# Side-chain swaps in a minibinder against a halobacterial ester cyclase

The target is an ester cyclase from Halobacteria.

Target sequence: MNADVDPHIEAALEALNRQDTDGLVAEFVDGGTFTDPFVTEGVSGAELRAYFSDLFEAAPDLHLDVDRVVSPADGPTAIEGAYVGTHRGTLDGIPPTGNSVVVPTMVVIDVSPDGITAWRDYWDSRTFFEQLGLTFPEVVPLLPGLAVRKLKEFV

Starting binder sequence: ETKEELEESLEIIGIVRELTELIKHLFEDVDLDDKELVKALSEFAEDFYKTLEMLIEKHKDNPELVKKLKKQKRKHEKNAKKFEKRVAAH

Predicted structure:
């Protein structure tokens, strides 16, 4: 990691790559947000914690493989790399596929002296689903189990 | 709000977000010449939509969850309409 990277960002990346939810969330300011293609409106606080906890449960080896960091003196830090992981646990009602993903990602992070104010992930959800094997024809036998049966338990 | 109620709300919205995005992906990926698959996908998407409506009614006393569920419902409606246009044009 580049020595010019903000300490909060460095600590957050280290926590992410250890699948340490508490450590990751601790680097966000109160009300600091995370966004990605699934949570475009942003999540913070308890929702942010739950989001990452669920991801790490589904992919216990999930990490960000960093290729390049751009960290200007007065602007956001940009990280080019890939999210890497293996789908070994249930992910929001999707049973484990056993497939590995390597999803090219750009991350843009805003920081204050008190911590991360915004963490924005940019990656392609089609690439993600294709690598999970959630595409045709492989998805066809999964559709009955992916039906809203799990969701209906809350009705 | 109890810890148990918060955990339930977080689980519900997590599943809803995932299904919304998965269905969008499947709408974009399905072979429109395969009428059986198009029909199956449409039925899956409709079941999800109806379940969303039931969840919004069930949890009407939880305005934060309802706000998030309604946002997902609008996303799904947009995705479904786009798919319907693709099917009609095919």
């Amino acid at each position: 990691m580049n020595a010019d990277v903000d300490p909060h960002i460095e600590a957050a990346l280290e926590a992410l790559n250890r699948q340490d939810t508490d450590g990751l969330v601790a680097e966000f300011v109160d009300g600091g947000t995370f966004t990605d293609p699934f949570v475009t409106e942003g999540v913070s606080g308890a929702e942010l914690r739950a989001y990452f906890s669920d991801l790490f449960e589904a992919a216990p080896d999930l990490h960000l493989d960093v290729d390049r960091v751009v960290s200007p003196a007065d602007g956001p830090t940009a990280i080019e790399g890939a999210y890497v992981g293996t789908h070994r646990g249930t992910l929001d009602g999707i049973p484990p596929t056993g497939n590995s993903v390597v999803v090219p990602t750009m991350v843009v992070i805003d920081v204050s002296p008190d911590g991360i104010t915004a963490w924005r992930d940019y990656w392609d959800s089609r690439t993600f689903f294709e690598q999970l094997g959630l595409t045709f024809p492989e998805v066809v036998p999964l559709l009955p189990g992916l039906a809203v049966r799990k969701l209906k338990e809350f009705v | 709000e109890t810890k148990e109620e918060l955990e339930e709300s977080l689980e519900i919205i997590g599943i809803v977000r995932e299904l919304t995005e998965l269905i969008k992906h499947l709408f974009e990926d399905v072979d429109l010449d395969d009428k059986e698959l198009v029909k199956a996908l449409s039925e899956f998407a409709e079941d999800f939509y109806k379940t969303l409506e039931m969840l919004i009614e069930k949890h009407k006393d939880n305005p934060e969850l309802v706000k998030k569920l309604k946002k997902q419902k609008r996303k799904h409606e947009k995705n479904a309409k786009k798919f319907e246009k693709r099917v009609a044009a095919h």

All structures and binding outcomes here are computed, and none has been measured.

## L to I at position 22

The first candidate swaps L to I at position 22, in the binder's first helix, where the leucine rests against target F129 and L134. Predicted affinity goes down, and the starting design remains the running best.

The isoleucine keeps target F129 but trades L134 for I94, and binder E18 loses touch with target F38. Since both side chains are hydrophobic and equal in size, shape probably matters: isoleucine branches closer to the backbone.

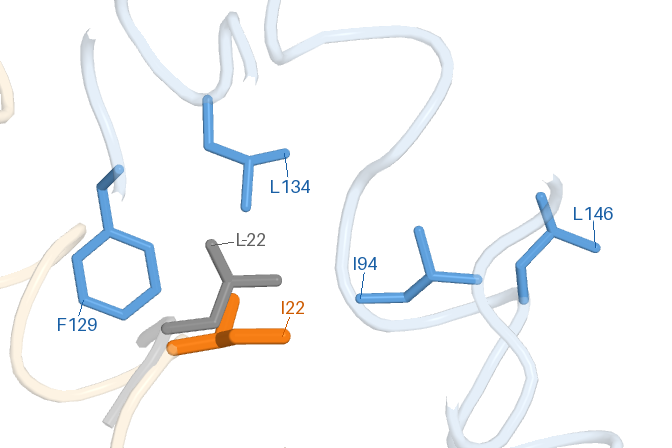
L to I at position 22, with the old side chain in gray, the new one in orange, and target I94, F129, L134 and L146 in blue. In every panel, a dashed line is a polar contact in that particular model; the text follows the consensus of the predictions, so the two can differ.

## L to Y at position 10

Binder L10, in the first helix, lies against target E47 and A50. Swapping L to Y at position 10 gives what is predicted to be a better binder, which becomes the running best.

The tyrosine retains those partners, reaches target A46 and hydrogen-bonds to the backbone of E47. Elsewhere, binder I15 gains target G93, while binder H25 loses its hydrogen bond to the target's L134 backbone. A ring with a polar group plausibly suits this partly polar helix surface better than leucine does.

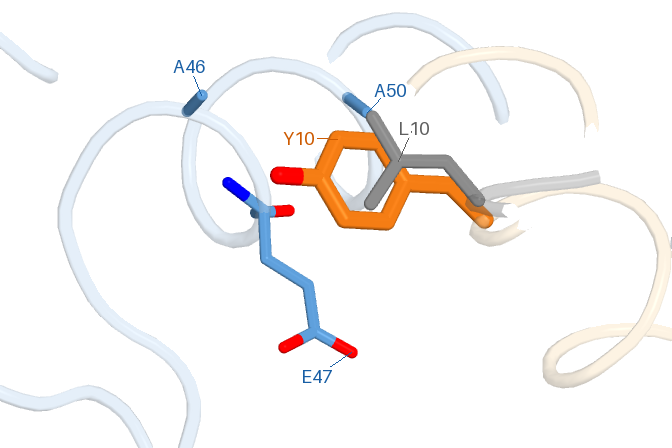
L to Y at position 10, beside target A46, E47 and A50.

## L to E at position 22

This candidate swaps L to E at position 22, where the leucine now touches target F129. The binder is expected to end up binding far worse, and the leucine stays.

The prediction cannot place this binder reliably, so there are no new contacts to describe. A likely cause is the cost of burying a charge against a hydrophobic patch.

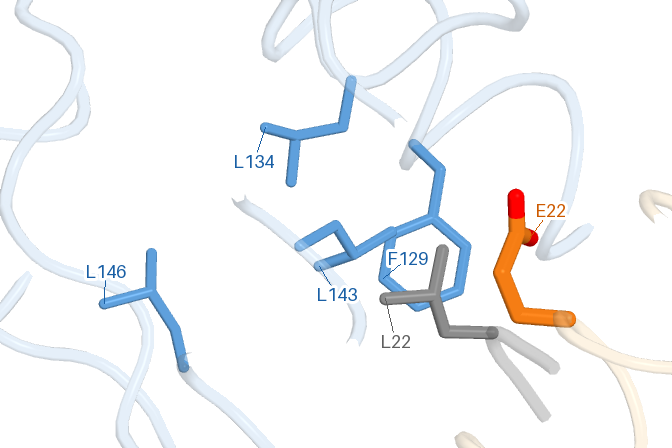
L to E at position 22, with target F129, L134, L143 and L146.

## K to Q at position 75

Binder K75, in the third helix, only grazes target T40. With K to Q at position 75, the binder is a predicted hit comparable to the running best, and the swap is not kept.

The glutamine finds no lasting partner, although binder E21 gains a hydrogen bond to target S125. The lysine apparently contributes little at this stage.

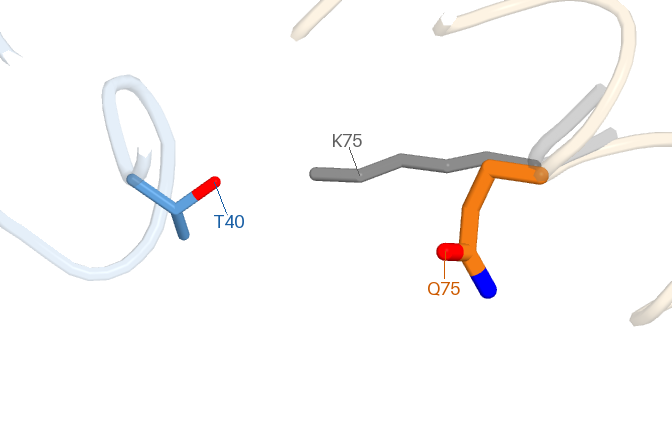
K to Q at position 75, near target T40.

## K to P at position 68

The swap of K to P at position 68 replaces a third-helix lysine that forms a salt bridge with target E47. The computed result is a regression from the running best, which keeps its lysine.

The proline makes no stable contact with the target, and small gains and losses appear elsewhere. Both the missing salt bridge and proline's tendency to disrupt helices could be responsible.

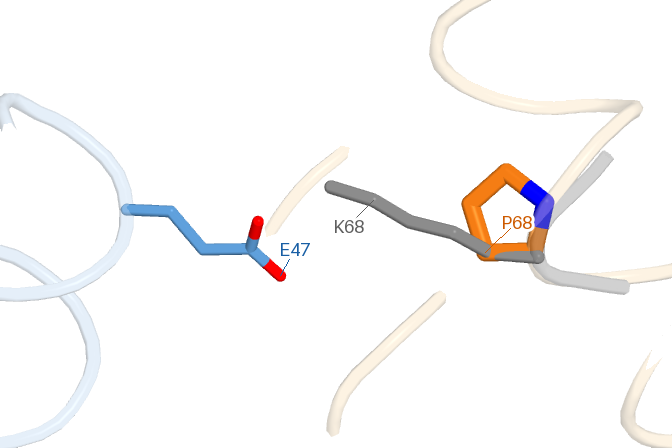
K to P at position 68, with target E47.

## K to R at position 71

Also in the third helix, K to R at position 71 replaces a lysine salt-bridged to target E41. Predicted affinity goes up, and the arginine is carried forward.

The arginine lies against target E41 without a salt bridge, and binder K58 gains a hydrogen bond to the backbone of target F154. These contacts do not clearly explain the gain.

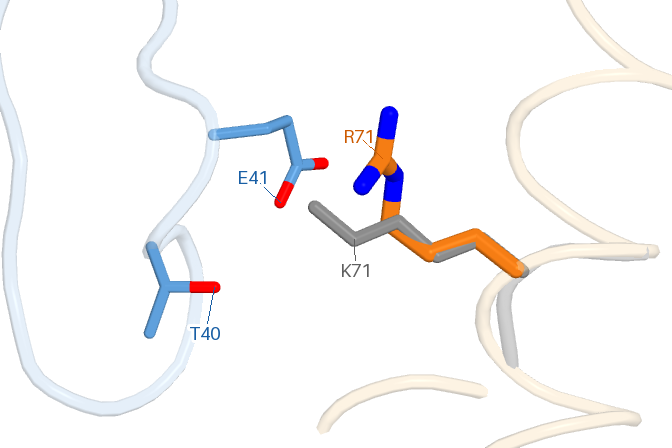
K to R at position 71, beside target T40 and E41.

## F to Y at position 44

Binder F44, in the second helix, sits among target L143, L146 and V148. Swapping F to Y at position 44 is predicted to make a poorer binder, so the running best is unchanged.

The tyrosine holds target L143 and V148 but loses L146. Among other shifts, binder D29 loses a salt bridge with target R126, while binder R71 gains one with target E41. The added hydroxyl may be hard to accommodate with the present neighboring side chains.

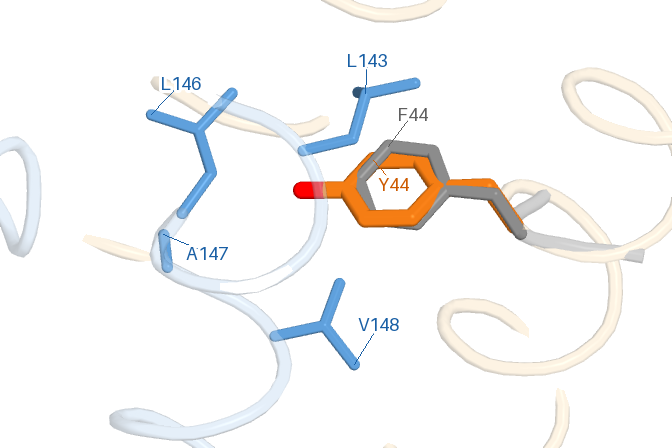
F to Y at position 44, with target L143, L146, A147 and V148.

## E to F at position 18

This candidate swaps E to F at position 18, in the first helix, where the glutamate touches target I94, F129 and the similarly charged D92. As modelled, the binder ends up binding better and becomes the running best.

The phenylalanine keeps those partners and adds target L91, F128 and L134. Binder E11 gains a salt bridge with target K150, though binder L26, L37 and F44 each lose some packing. The swap probably helps by both removing charge repulsion and filling a largely hydrophobic pocket.

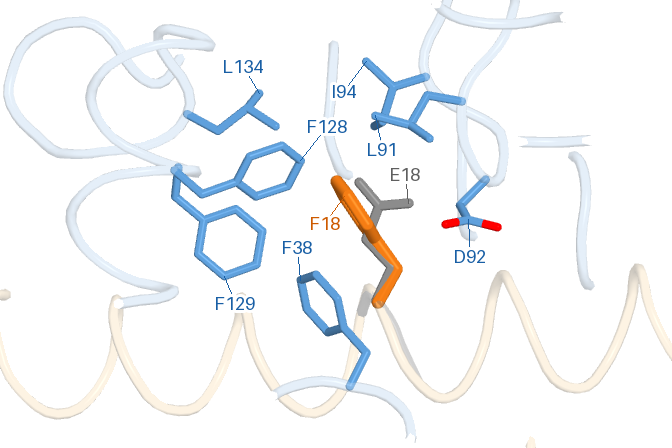
E to F at position 18, among target F38, L91, D92, I94, F128, F129 and L134.

## L to Q at position 37

Binder L37, in the second helix, leans on target F136. With L to Q at position 37, the binder is a comparable hit to the running best in the prediction, and the leucine is retained.

The glutamine also touches target F136, while polar contacts elsewhere are both made and broken. This position seems to tolerate a polar side chain that can still lie against the ring.

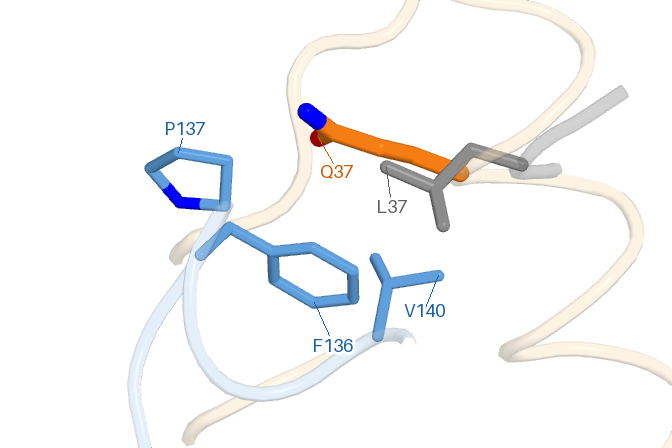
L to Q at position 37, near target F136, P137 and V140.

## Y to K at position 49

The swap of Y to K at position 49 alters a second-helix residue with no persistent target contact. The computed result is essentially no change from the running best, and the swap is set aside.

The lysine does not engage the target either, which probably explains why such different chemistry matters so little.

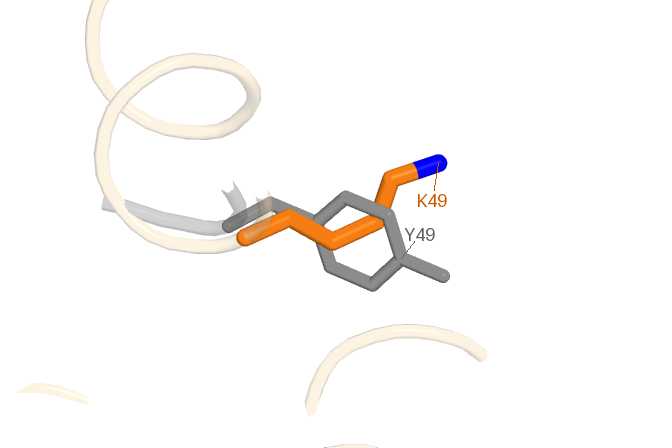
Y to K at position 49, with no target residue near enough to be drawn.

## Y to H at position 10

Binder Y10 covers target A46, E47 and A50 and hydrogen-bonds to the E47 backbone. With Y to H at position 10, predicted affinity stays about the same, and the tyrosine remains.

The histidine touches target A50 and Y51, and hydrogen-bonds to D54 and the A50 backbone. Either ring combines packing with hydrogen bonding, which may be what the original leucine lacks.

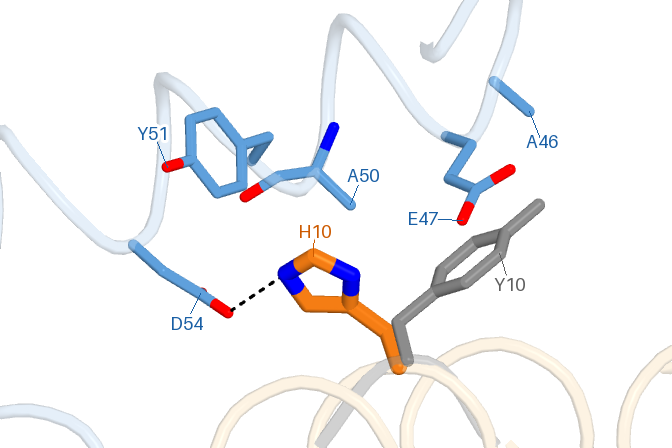
Y to H at position 10, with target A46, E47, A50, Y51 and D54.

## D to Q at position 29

At the end of the first helix, binder D29 forms a salt bridge with target R126 and touches F136. Swapping D to Q at position 29 is predicted to leave the binder on par with the running best, so the aspartate stays.

The glutamine keeps target F136 but gives up the salt bridge. That bridge may be worth little, or gains elsewhere, such as binder F18 reaching target F38, may offset it.

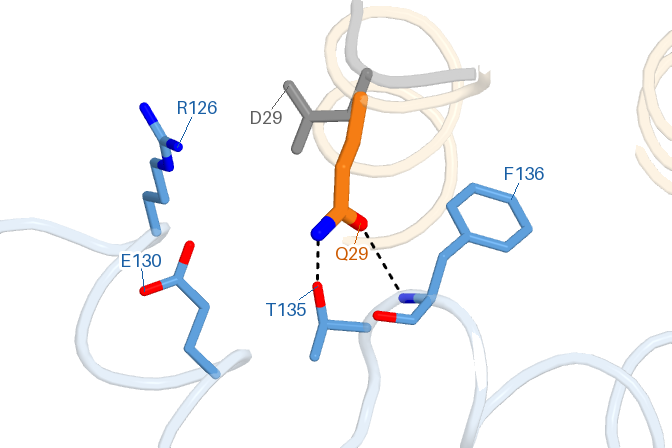
D to Q at position 29, near target R126, E130, T135 and F136.

## D to R at position 47

The swap of D to R at position 47 reverses the charge of a second-helix residue salt-bridged to target K152. The binder is expected to bind about as well as before, and the swap is not adopted.

The arginine instead lies against target P144 and hydrogen-bonds to the backbone of L143 and P144. These contacts plausibly compensate for the lost charge pair.

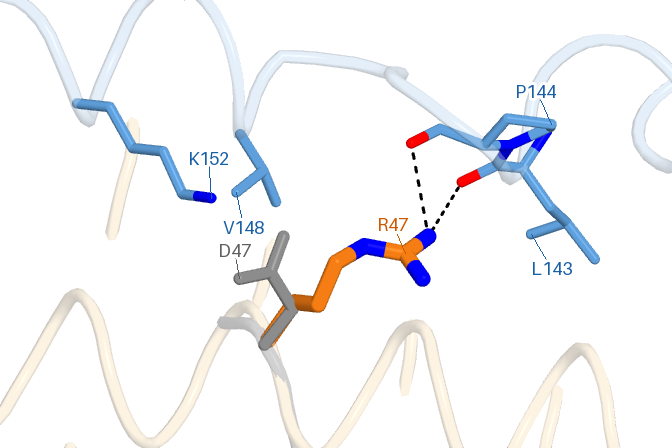
D to R at position 47, with target L143, P144, V148 and K152.

## H to V at position 25, F to Y at position 44 and F to E at position 48

This candidate combines H to V at position 25, F to Y at position 44 and F to E at position 48. In the first helix, binder H25 hydrogen-bonds to target S125 and R126 and touches R126 and F129. In the second, binder F44 meets target P144 and V148, and binder F48 meets target L151. The combination is a stronger predicted hit than the running best, and all three swaps are kept.

The valine preserves the histidine's packing without its hydrogen bonds. The tyrosine spreads across target L143, P144, L146 and V148 and hydrogen-bonds to the L146 backbone, while the glutamate touches target V148. No single swap can be credited. Tyrosine at position 44 fares worse alone in an earlier design, so its value may depend on context, perhaps on room left by the departing F48 ring.

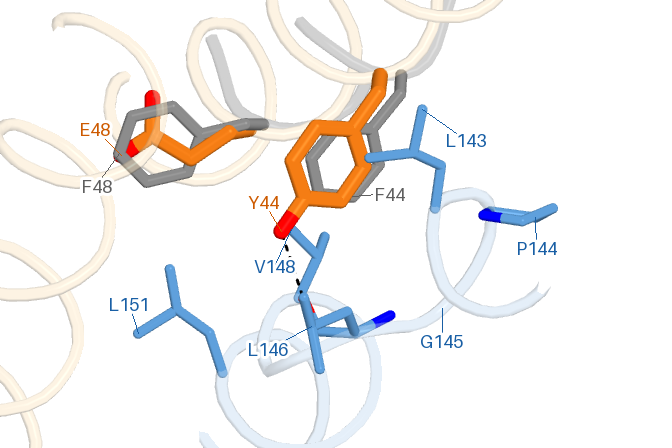
F to Y at position 44 and F to E at position 48, with target L143, P144, G145, L146, V148 and L151.

## L to P at position 26

The swap of L to P at position 26 replaces a first-helix leucine that rests on target F136 and V139. The prediction is a regression from the running best, and the leucine stays.

The proline touches target F136 and V140, while binder F18 loses target L91 and binder E21 loses target S125. Proline lacks a backbone amide hydrogen, so it may distort the helix that carries these residues.

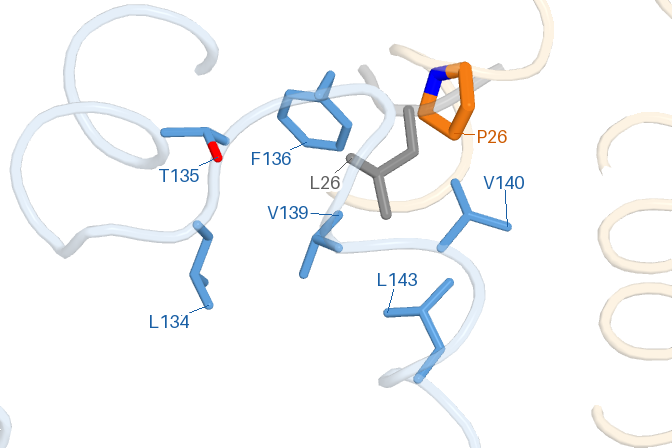
L to P at position 26, near target L134, T135, F136, V139, V140 and L143.

## The resulting design

The best design overall is the candidate with the three combined swaps, and it is predicted to bind far better than the start. It carries L to Y at position 10, E to F at position 18, H to V at position 25, F to Y at position 44, F to E at position 48 and K to R at position 71. Its interface is modelled with confidence.

Final binder sequence: ETKEELEESYEIIGIVRFLTELIKVLFEDVDLDDKELVKALSEYAEDEYKTLEMLIEKHKDNPELVKKLKRQKRKHEKNAKKFEKRVAAH

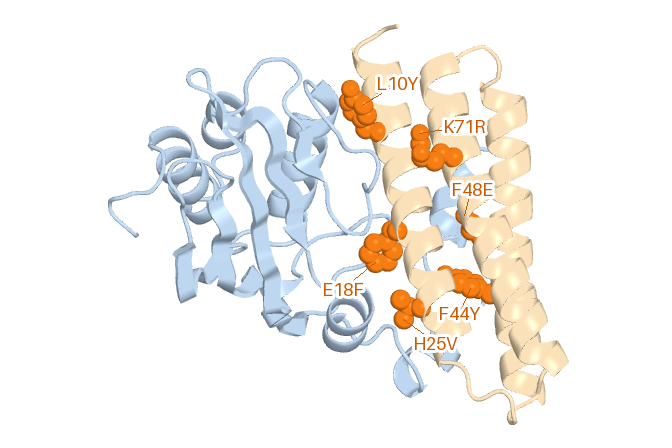
The whole final complex, with the target in pale blue, the binder in pale orange and the side chains that differ from the start as orange spheres.

## What the target wants from a binder

The predictions favor a largely hydrophobic face on the binder's first helix. Position 18 does better with phenylalanine than with an acid beside target D92, and position 22 prefers leucine against target F129. Position 10 suits a ring that can hydrogen-bond, either tyrosine or histidine. Binder I12, I15, V16, L19, T51 and L55 cover the target's stretch from A147 to V155, although no swap tests them. Binder V25, Y44 and E48 are supported only as a set.

Around this face, the predictions favor lysine at position 68, opposite target E47, and arginine at position 71, opposite target E41. Positions 29, 37, 47, 49 and 75 each tolerate the one swap tried. The choices predicted to weaken binding are isoleucine or especially glutamate at position 22, proline at helical positions 26 and 68, and tyrosine introduced alone at position 44.